The starting design is a 66-residue minibinder that lays its second strand alongside a strand of its target, a HEPN AbiU2-like domain-containing protein from Bacteria candidate phyla.

Target: MTNNKFVRIYLNEILYQIQCAKDSFNSQDIDEFTRHHHFLIHCSNVYKILFPTITNKDNEKEKEIKENRNKFLKEYFNNYEKLLIDSSFMKIRNHLEHFNERLDKILIDCRGNVIDKNISIGGPLPIGGIPRDCFLRNIENGKFTLLGDECQIQKLWDSISKIENYIKNNPI

Starting binder: MDLELFLKKLEKALKKRFPKKQADKMFAEFKSRVKTSEDLDELIANGGIFRFKGSNNAIVIKPDNQ

The predicted pose of the binder on its target:
């Protein structure tokens, strides 16, 4: 028997994070780049609930708690949790999880020529301009990139929406 | 480059991406530091990157004629 009290709380937190993710695009007081970044943070939080990471610092009790969460949520979601298993999103999630180290790396690789929240005026960059992977956050041709990697925002939105609908249609 | 035309494009782009208060502050900073067409030409000749104070935000200016 699944522990319905614990699972209910996990599901409610997932719904909360999904709502926060979707609401990020409605925030009139922040810029468009920040809206995308917030969306991705909240999607990453949904992933963390669904797919706990066991580390070498976890004791036996902590490991058991994480394993039980994973088991209970997999039983509940009947493969809908796998909608967040996507190579593009996994790369973005790793950037968010290790953002300070990724910032260190991009600064070294780009020799300090790093740009954030770029506004481009004119034509395409000339040969020898700043490489795209030296942009922290960029929007170009309607596509958002984080540390040079494209974020498939619509695909991710559709995935979290299907997860949301599944929870709402399968109350416990 | 024609500064007046560039400033119209820049203001539009800033207001598209940023809230009004932030966009107005960014636009005012640009105008205070790039006052003439010669200032704009020099910025472009030096790589076309204008960096805002107090942030990592930037304006990338690309040659028009391509």
């Amino acid at each position: 028997m699944t522990n319905n009290k614990f699972v209910r709380i996990y599901l409610n937190e997932i719904l909360y994070q999904i709502q926060c993710a979707k609401d990020s695009f409605n925030s009139q007081d922040i810029d468009e780049f920040t809206r995308h970044h917030h969306f991705l943070i909240h999607c990453s939080n949904v992933y963390k609930i669904l797919f706990p990471t066991i580390t070498n610092k976890d004791n036996e009790k902590e490991k058991e708690i994480k394993e039980n969460r994973n088991k209970f949520l997999k039983e509940y979601f009947n493969n809908y949790e796998k909608l967040l298993i996507d190579s593009s999103f996994m790369k973005i999630r790793n950037h968010l999880e290790h953002f300070n180290e990724r910032l260190d790396k991009i600064l070294i690789d780009c020799r300090g020529n790093v740009i954030d929240k770029n506004i481009s005026i004119g034509g395409p960059l000339p040969i020898g301009g700043i490489p795209r992977d030296c942009f922290l956050r960029n929007i170009e041709n309607g596509k958002f990139t984080l540390l040079g990697d494209e974020c498939q925002i619509q695909k991710l939105w559709d995935s979290i929406s299907k997860i949301e609908n599944y929870i709402k249609n399968n109350p416990i | 480059m024609d500064l007046e035309l560039f400033l119209k494009k820049l203001e539009k782009a800033l207001k598209k991406r940023f809230p009004k208060k932030q966009a107005d502050k960014m636009f005012a900073e640009f105008k205070s530091r790039v006052k003439t067409s010669e200032d704009l030409d020099e910025l472009i000749a030096n790589g076309g990157i204008f960096r805002f104070k107090g942030s990592n935000n930037a304006i990338v200016i690309k040659p028009d004629n391509q």

Binder residues 58 to 62 form backbone hydrogen bonds along target residues 116 to 123. The binder's first helix and the loop after it cover target I119 and I121 and reach the patch from D29 to F33. Every structure and binding effect here comes from computation, not experiment. Each mutant carries one swap in the template, the best design so far.

We begin with A58M, on the binder's pairing strand, where alanine rests against target I115 and makes backbone bonds to D116 and I119. All told, this mutant is predicted to bind more weakly. Methionine reaches target F135, but one backbone bond moves from D116 to K117, and binder R17 loses its backbone bond to target E32. The longer side chain may nudge the binder out of position.

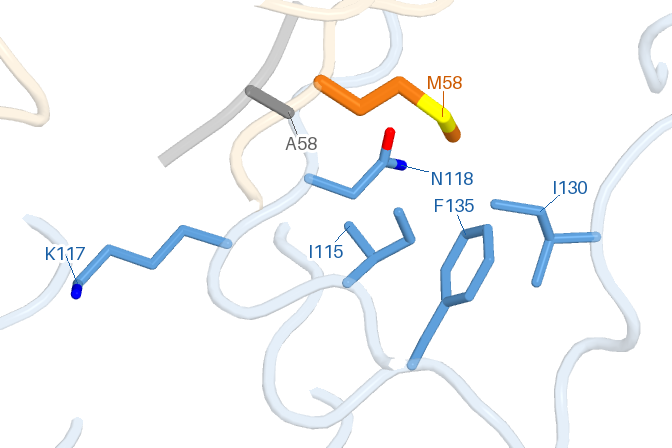
A58M, with the old side chain in gray, the new one in orange, and target residues including I115, K117 and F135 in blue. The close-ups each come from a single predicted structure, whose polar contacts are dashed; some don't hold up in repeat predictions, and the text doesn't count them.

Next door, I59P replaces an isoleucine that leans on target I119. With this swap, the modelled binder holds the target far less firmly. No reliable pose emerges, so the new contacts are unknown. Proline lacks a backbone NH and fits poorly within strands, so it probably distorts the pairing segment.

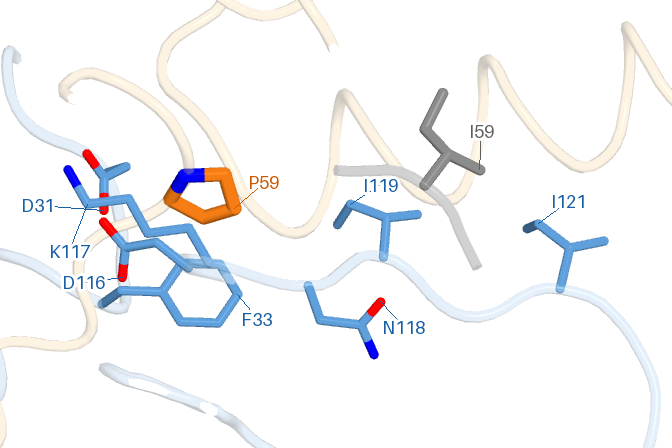
I59P, laid onto the earlier design's pose, near target residues including K117, N118, I119 and I121.

I59M trades the same isoleucine, beside target I119, for a flexible, unbranched side chain. The mutant is a weaker predicted binder than the template. Methionine touches both I119 and I121 of the target, but binder F18 loses target K117 and binder I49 loses target I115. Isoleucine's branching near the backbone favors strands, which may matter more than extra reach.

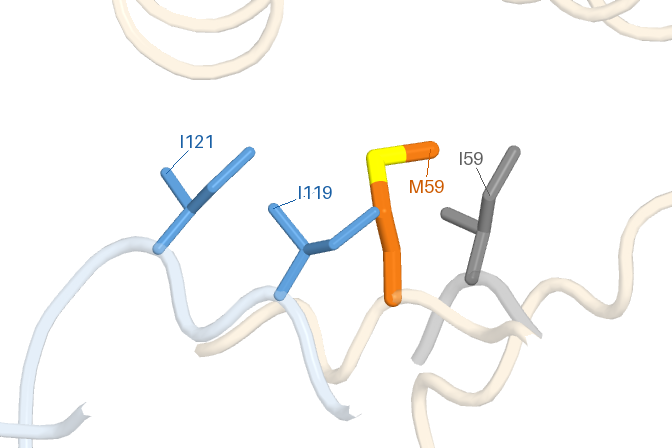
I59M beside target I119 and I121.

In the binder's first helix, L14F enlarges a leucine that also contacts target I119. This swap seems inconsequential for predicted binding. Phenylalanine touches the same residue and finds no new partner, suggesting that either greasy side chain can do the job.

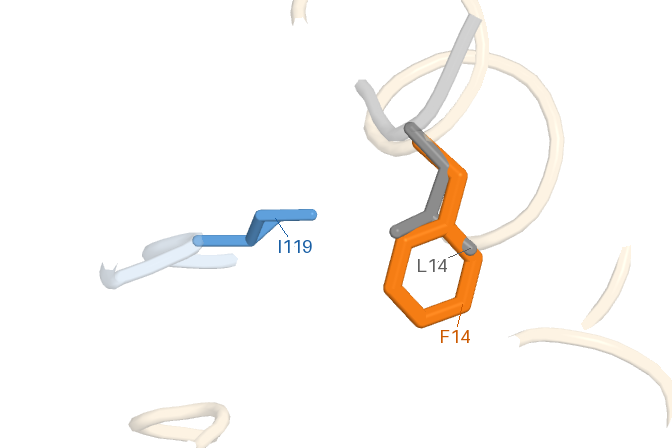
L14F beside target I119.

F18V changes a binder loop residue whose ring lies among target D31, F33, K117 and I119. Overall, the mutant is expected to bind more weakly. Its placement is too uncertain to read contacts from, but valine is probably too short to bridge these two stretches of the target.

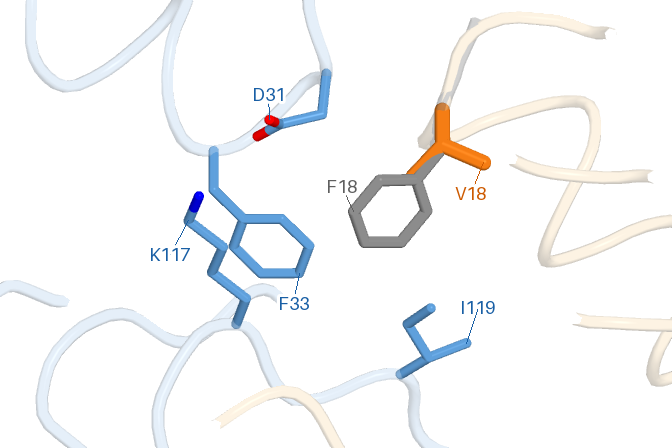
F18V among target D31, F33, K117 and I119.

Back on the strand, V60T alters a valine that sits against target N118 and makes backbone bonds to I119 and I121. With threonine here, the binder grips more firmly in the model. It keeps those bonds, adds hydrogen bonds to target N118 and touches L125. Threonine has nearly valine's shape, with a hydroxyl replacing one methyl, so it likely satisfies the polar asparagine without needing more room. V60T joins the template.

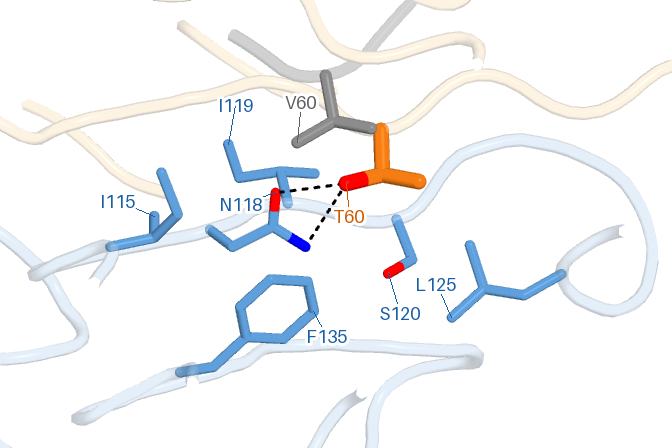
V60T with nearby target residues, including N118, S120 and L125.

A58L returns to the alanine, which still touches target I115 and now makes backbone bonds to K117 and I119. The computed result is weaker binding than the template's. Leucine adds contact with target N118 but gives up the bond to K117, and binder I59 loses target I121. As with methionine, bulk appears to disturb the pairing.

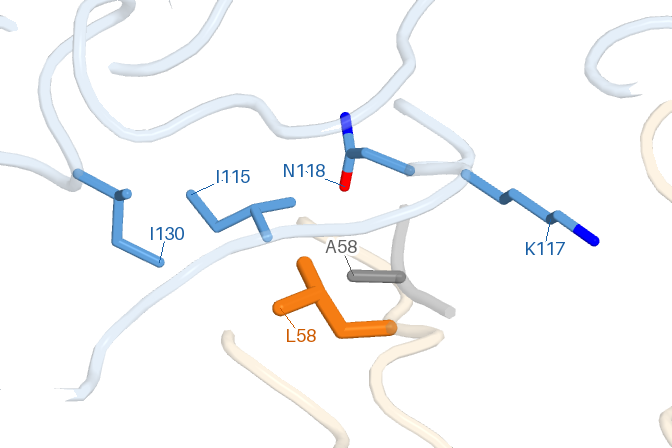
A58L near target I115, K117, N118 and I130.

At the strand's end, K62W replaces a lysine that makes a backbone bond to target I121 and lies along the loop from G122 to P126. The swap looks favorable for predicted binding. Tryptophan keeps that bond, gains a backbone-to-backbone bond with G123, and rests on P124 and P126. A broad ring plausibly suits this uncharged, proline-rich loop better than a flexible, charged chain. K62W is carried forward.

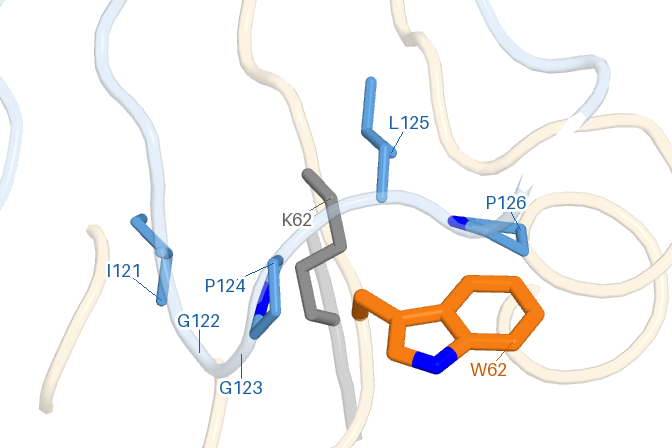
K62W along the target loop, including G123, P124, L125 and P126.

F18K puts a positive charge where the binder's ring touches target D31, F33 and I119. On balance, the mutant is predicted to bind more weakly. Lysine forms a salt bridge with D31 but loses F33 and I119. The charge pair apparently cannot repay the lost hydrophobic contact, which fits the valine result too.

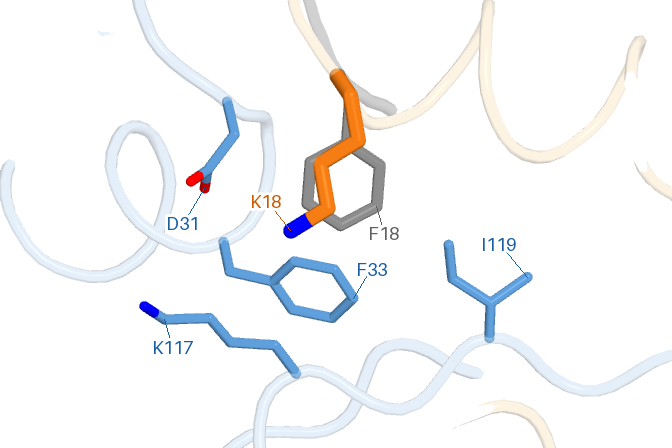
F18K among target D31, F33, K117 and I119.

T60I replaces the binder threonine that hydrogen-bonds to target N118 and touches L125. With isoleucine, the predicted hold is far weaker. The backbone bonds to target I119 and I121 survive, and the side chain reaches I115 and F135, but the hydrogen bonds to N118 disappear. Binder W62 also slips off target G123 and P124. Losing the hydroxyl while adding bulk is the likely cost.

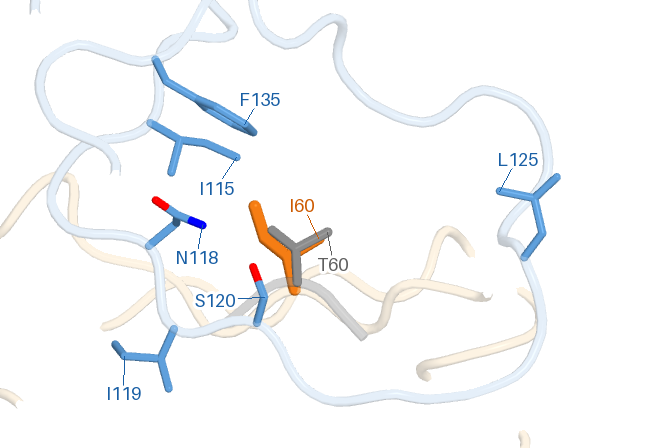
T60I with nearby target residues, including I115, N118 and F135.

K16R changes a lysine in the binder's first helix that only grazes target E32. In predicted binding, the mutant is about level with the template. Arginine just brushes target E32 and R35, so exchanging one positive charge for another at this fringe probably changes little.

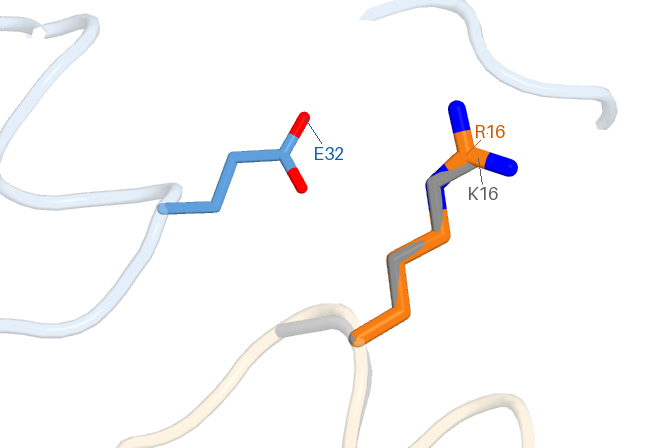
K16R near target E32.

N57W sits in the binder loop just before the pairing strand, where asparagine touches target K117. It appears to make little difference to computed binding. Tryptophan adds contact with target F33, while binder N56 loses its backbone bond to target D116 and binder A58 loses target I115. The gains and losses may simply cancel.

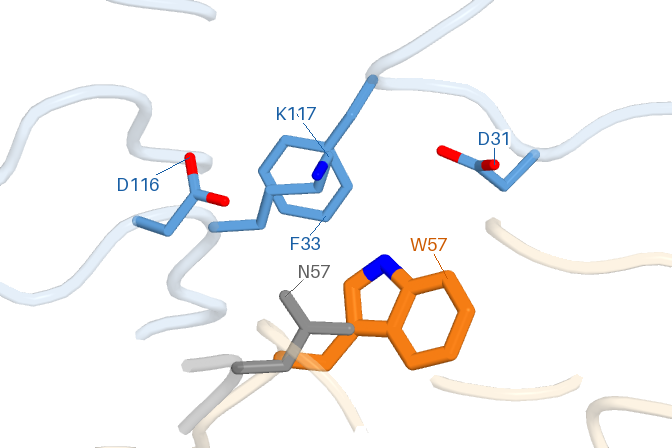
N57W near target D31, F33, D116 and K117.

P19L replaces a binder loop proline that rests on target I30 and D31. All told, the model has this mutant binding more strongly. Leucine contacts target D29 and I30, and its neighbor, binder F18, regains target K117. It may cover I30 better or let the loop settle more freely, though the contacts do not establish which. P19L enters the template.

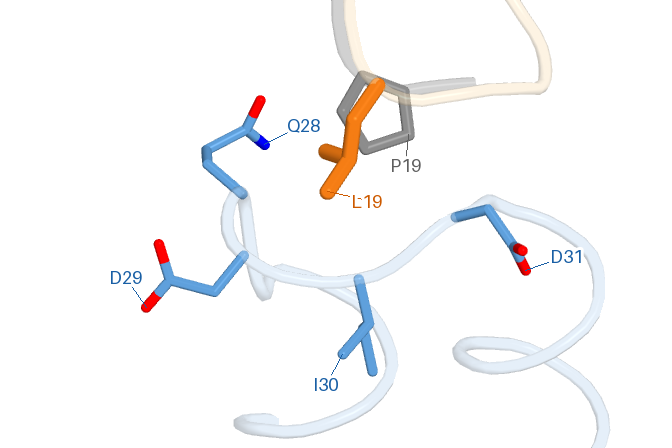
P19L beside target Q28, D29, I30 and D31.

S37D adds a negative charge in the binder's third helix, where serine has no consistent contact with the target. With this swap, the binder is expected to hold about as firmly. Aspartate finds no steady partner either, presumably because the position lies outside the interface.

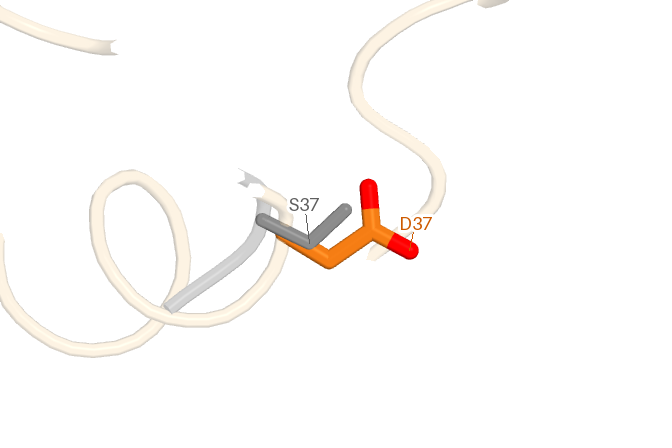
S37D, with no target residue close enough to be drawn.

A58V modestly enlarges the binder alanine that touches target I115 and pairs with K117 and I119. The mutant is a weaker binder than the template in the prediction. Valine preserves all three contacts, but binder T60 loses its backbone hydrogen bond to target N118. Even two extra methyl groups may be enough to shift the strand.

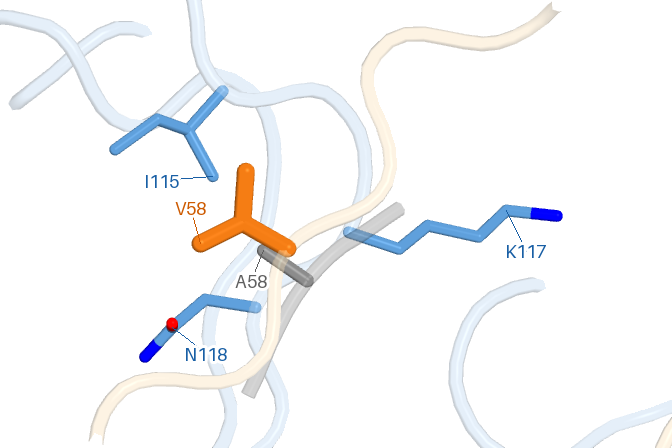
A58V near target I115, K117 and N118.

A58Y places an aromatic ring at that same alanine, against target I115. This swap proves strongly unfavorable for modelled binding. Tyrosine still touches I115 but loses the backbone bond to target K117, and farther along, binder D64 loses its contacts with target G122 and G123. Crowding is the likely cause, consistent with every larger residue tried here.

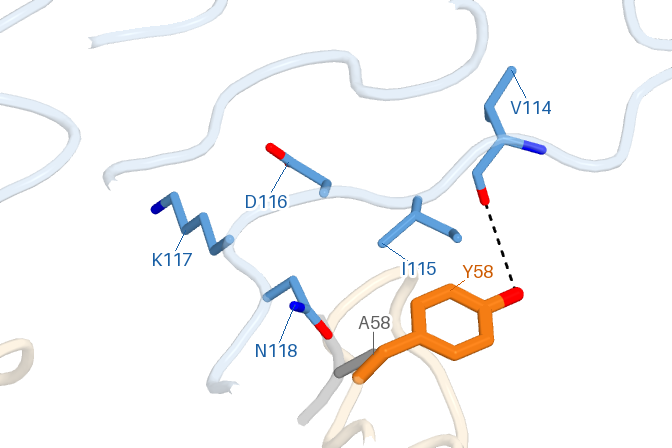
A58Y beside target residues V114 through N118.

The best design overall is P19L+V60T+K62W. It is predicted to bind far better than the starting design, and its interface is modelled with confidence.

Final binder: MDLELFLKKLEKALKKRFLKKQADKMFAEFKSRVKTSEDLDELIANGGIFRFKGSNNAITIWPDNQ

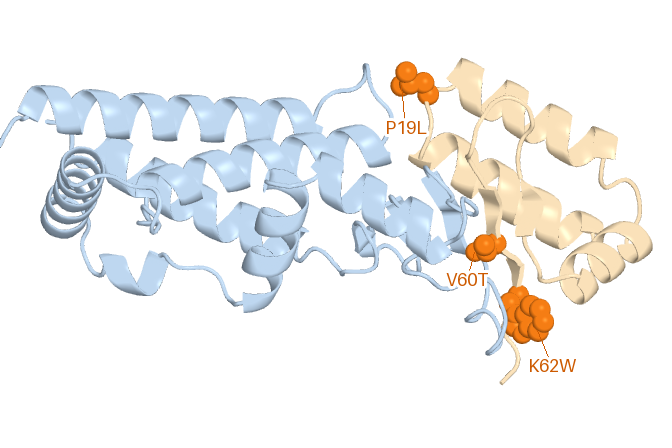
The whole final complex, with the target in pale blue, the binder in pale orange and the side chains that differ from the start as orange spheres.

For this target, the predictions favor a binder strand that pairs closely with target K117 through G123. Along it, binder position 58 does best with a small alanine against target I115, and 59 with a strand-friendly isoleucine. Position 60 prefers threonine, compact and able to hydrogen-bond to target N118, while 62 benefits from tryptophan on the proline-rich loop. In the binder loop after the first helix, the models favor phenylalanine at 18, bridging target F33 and I119, and leucine at 19 against target I30. The swaps tried at binder positions 14, 16, 37 and 57 are roughly neutral.

The predictions argue against extra bulk at binder position 58, proline or methionine at 59, a larger nonpolar residue at 60, and a small or charged one at 18. Reaching more target residues is a poor guide on its own, since several swaps here do so while disturbing nearby contacts and lowering predicted binding.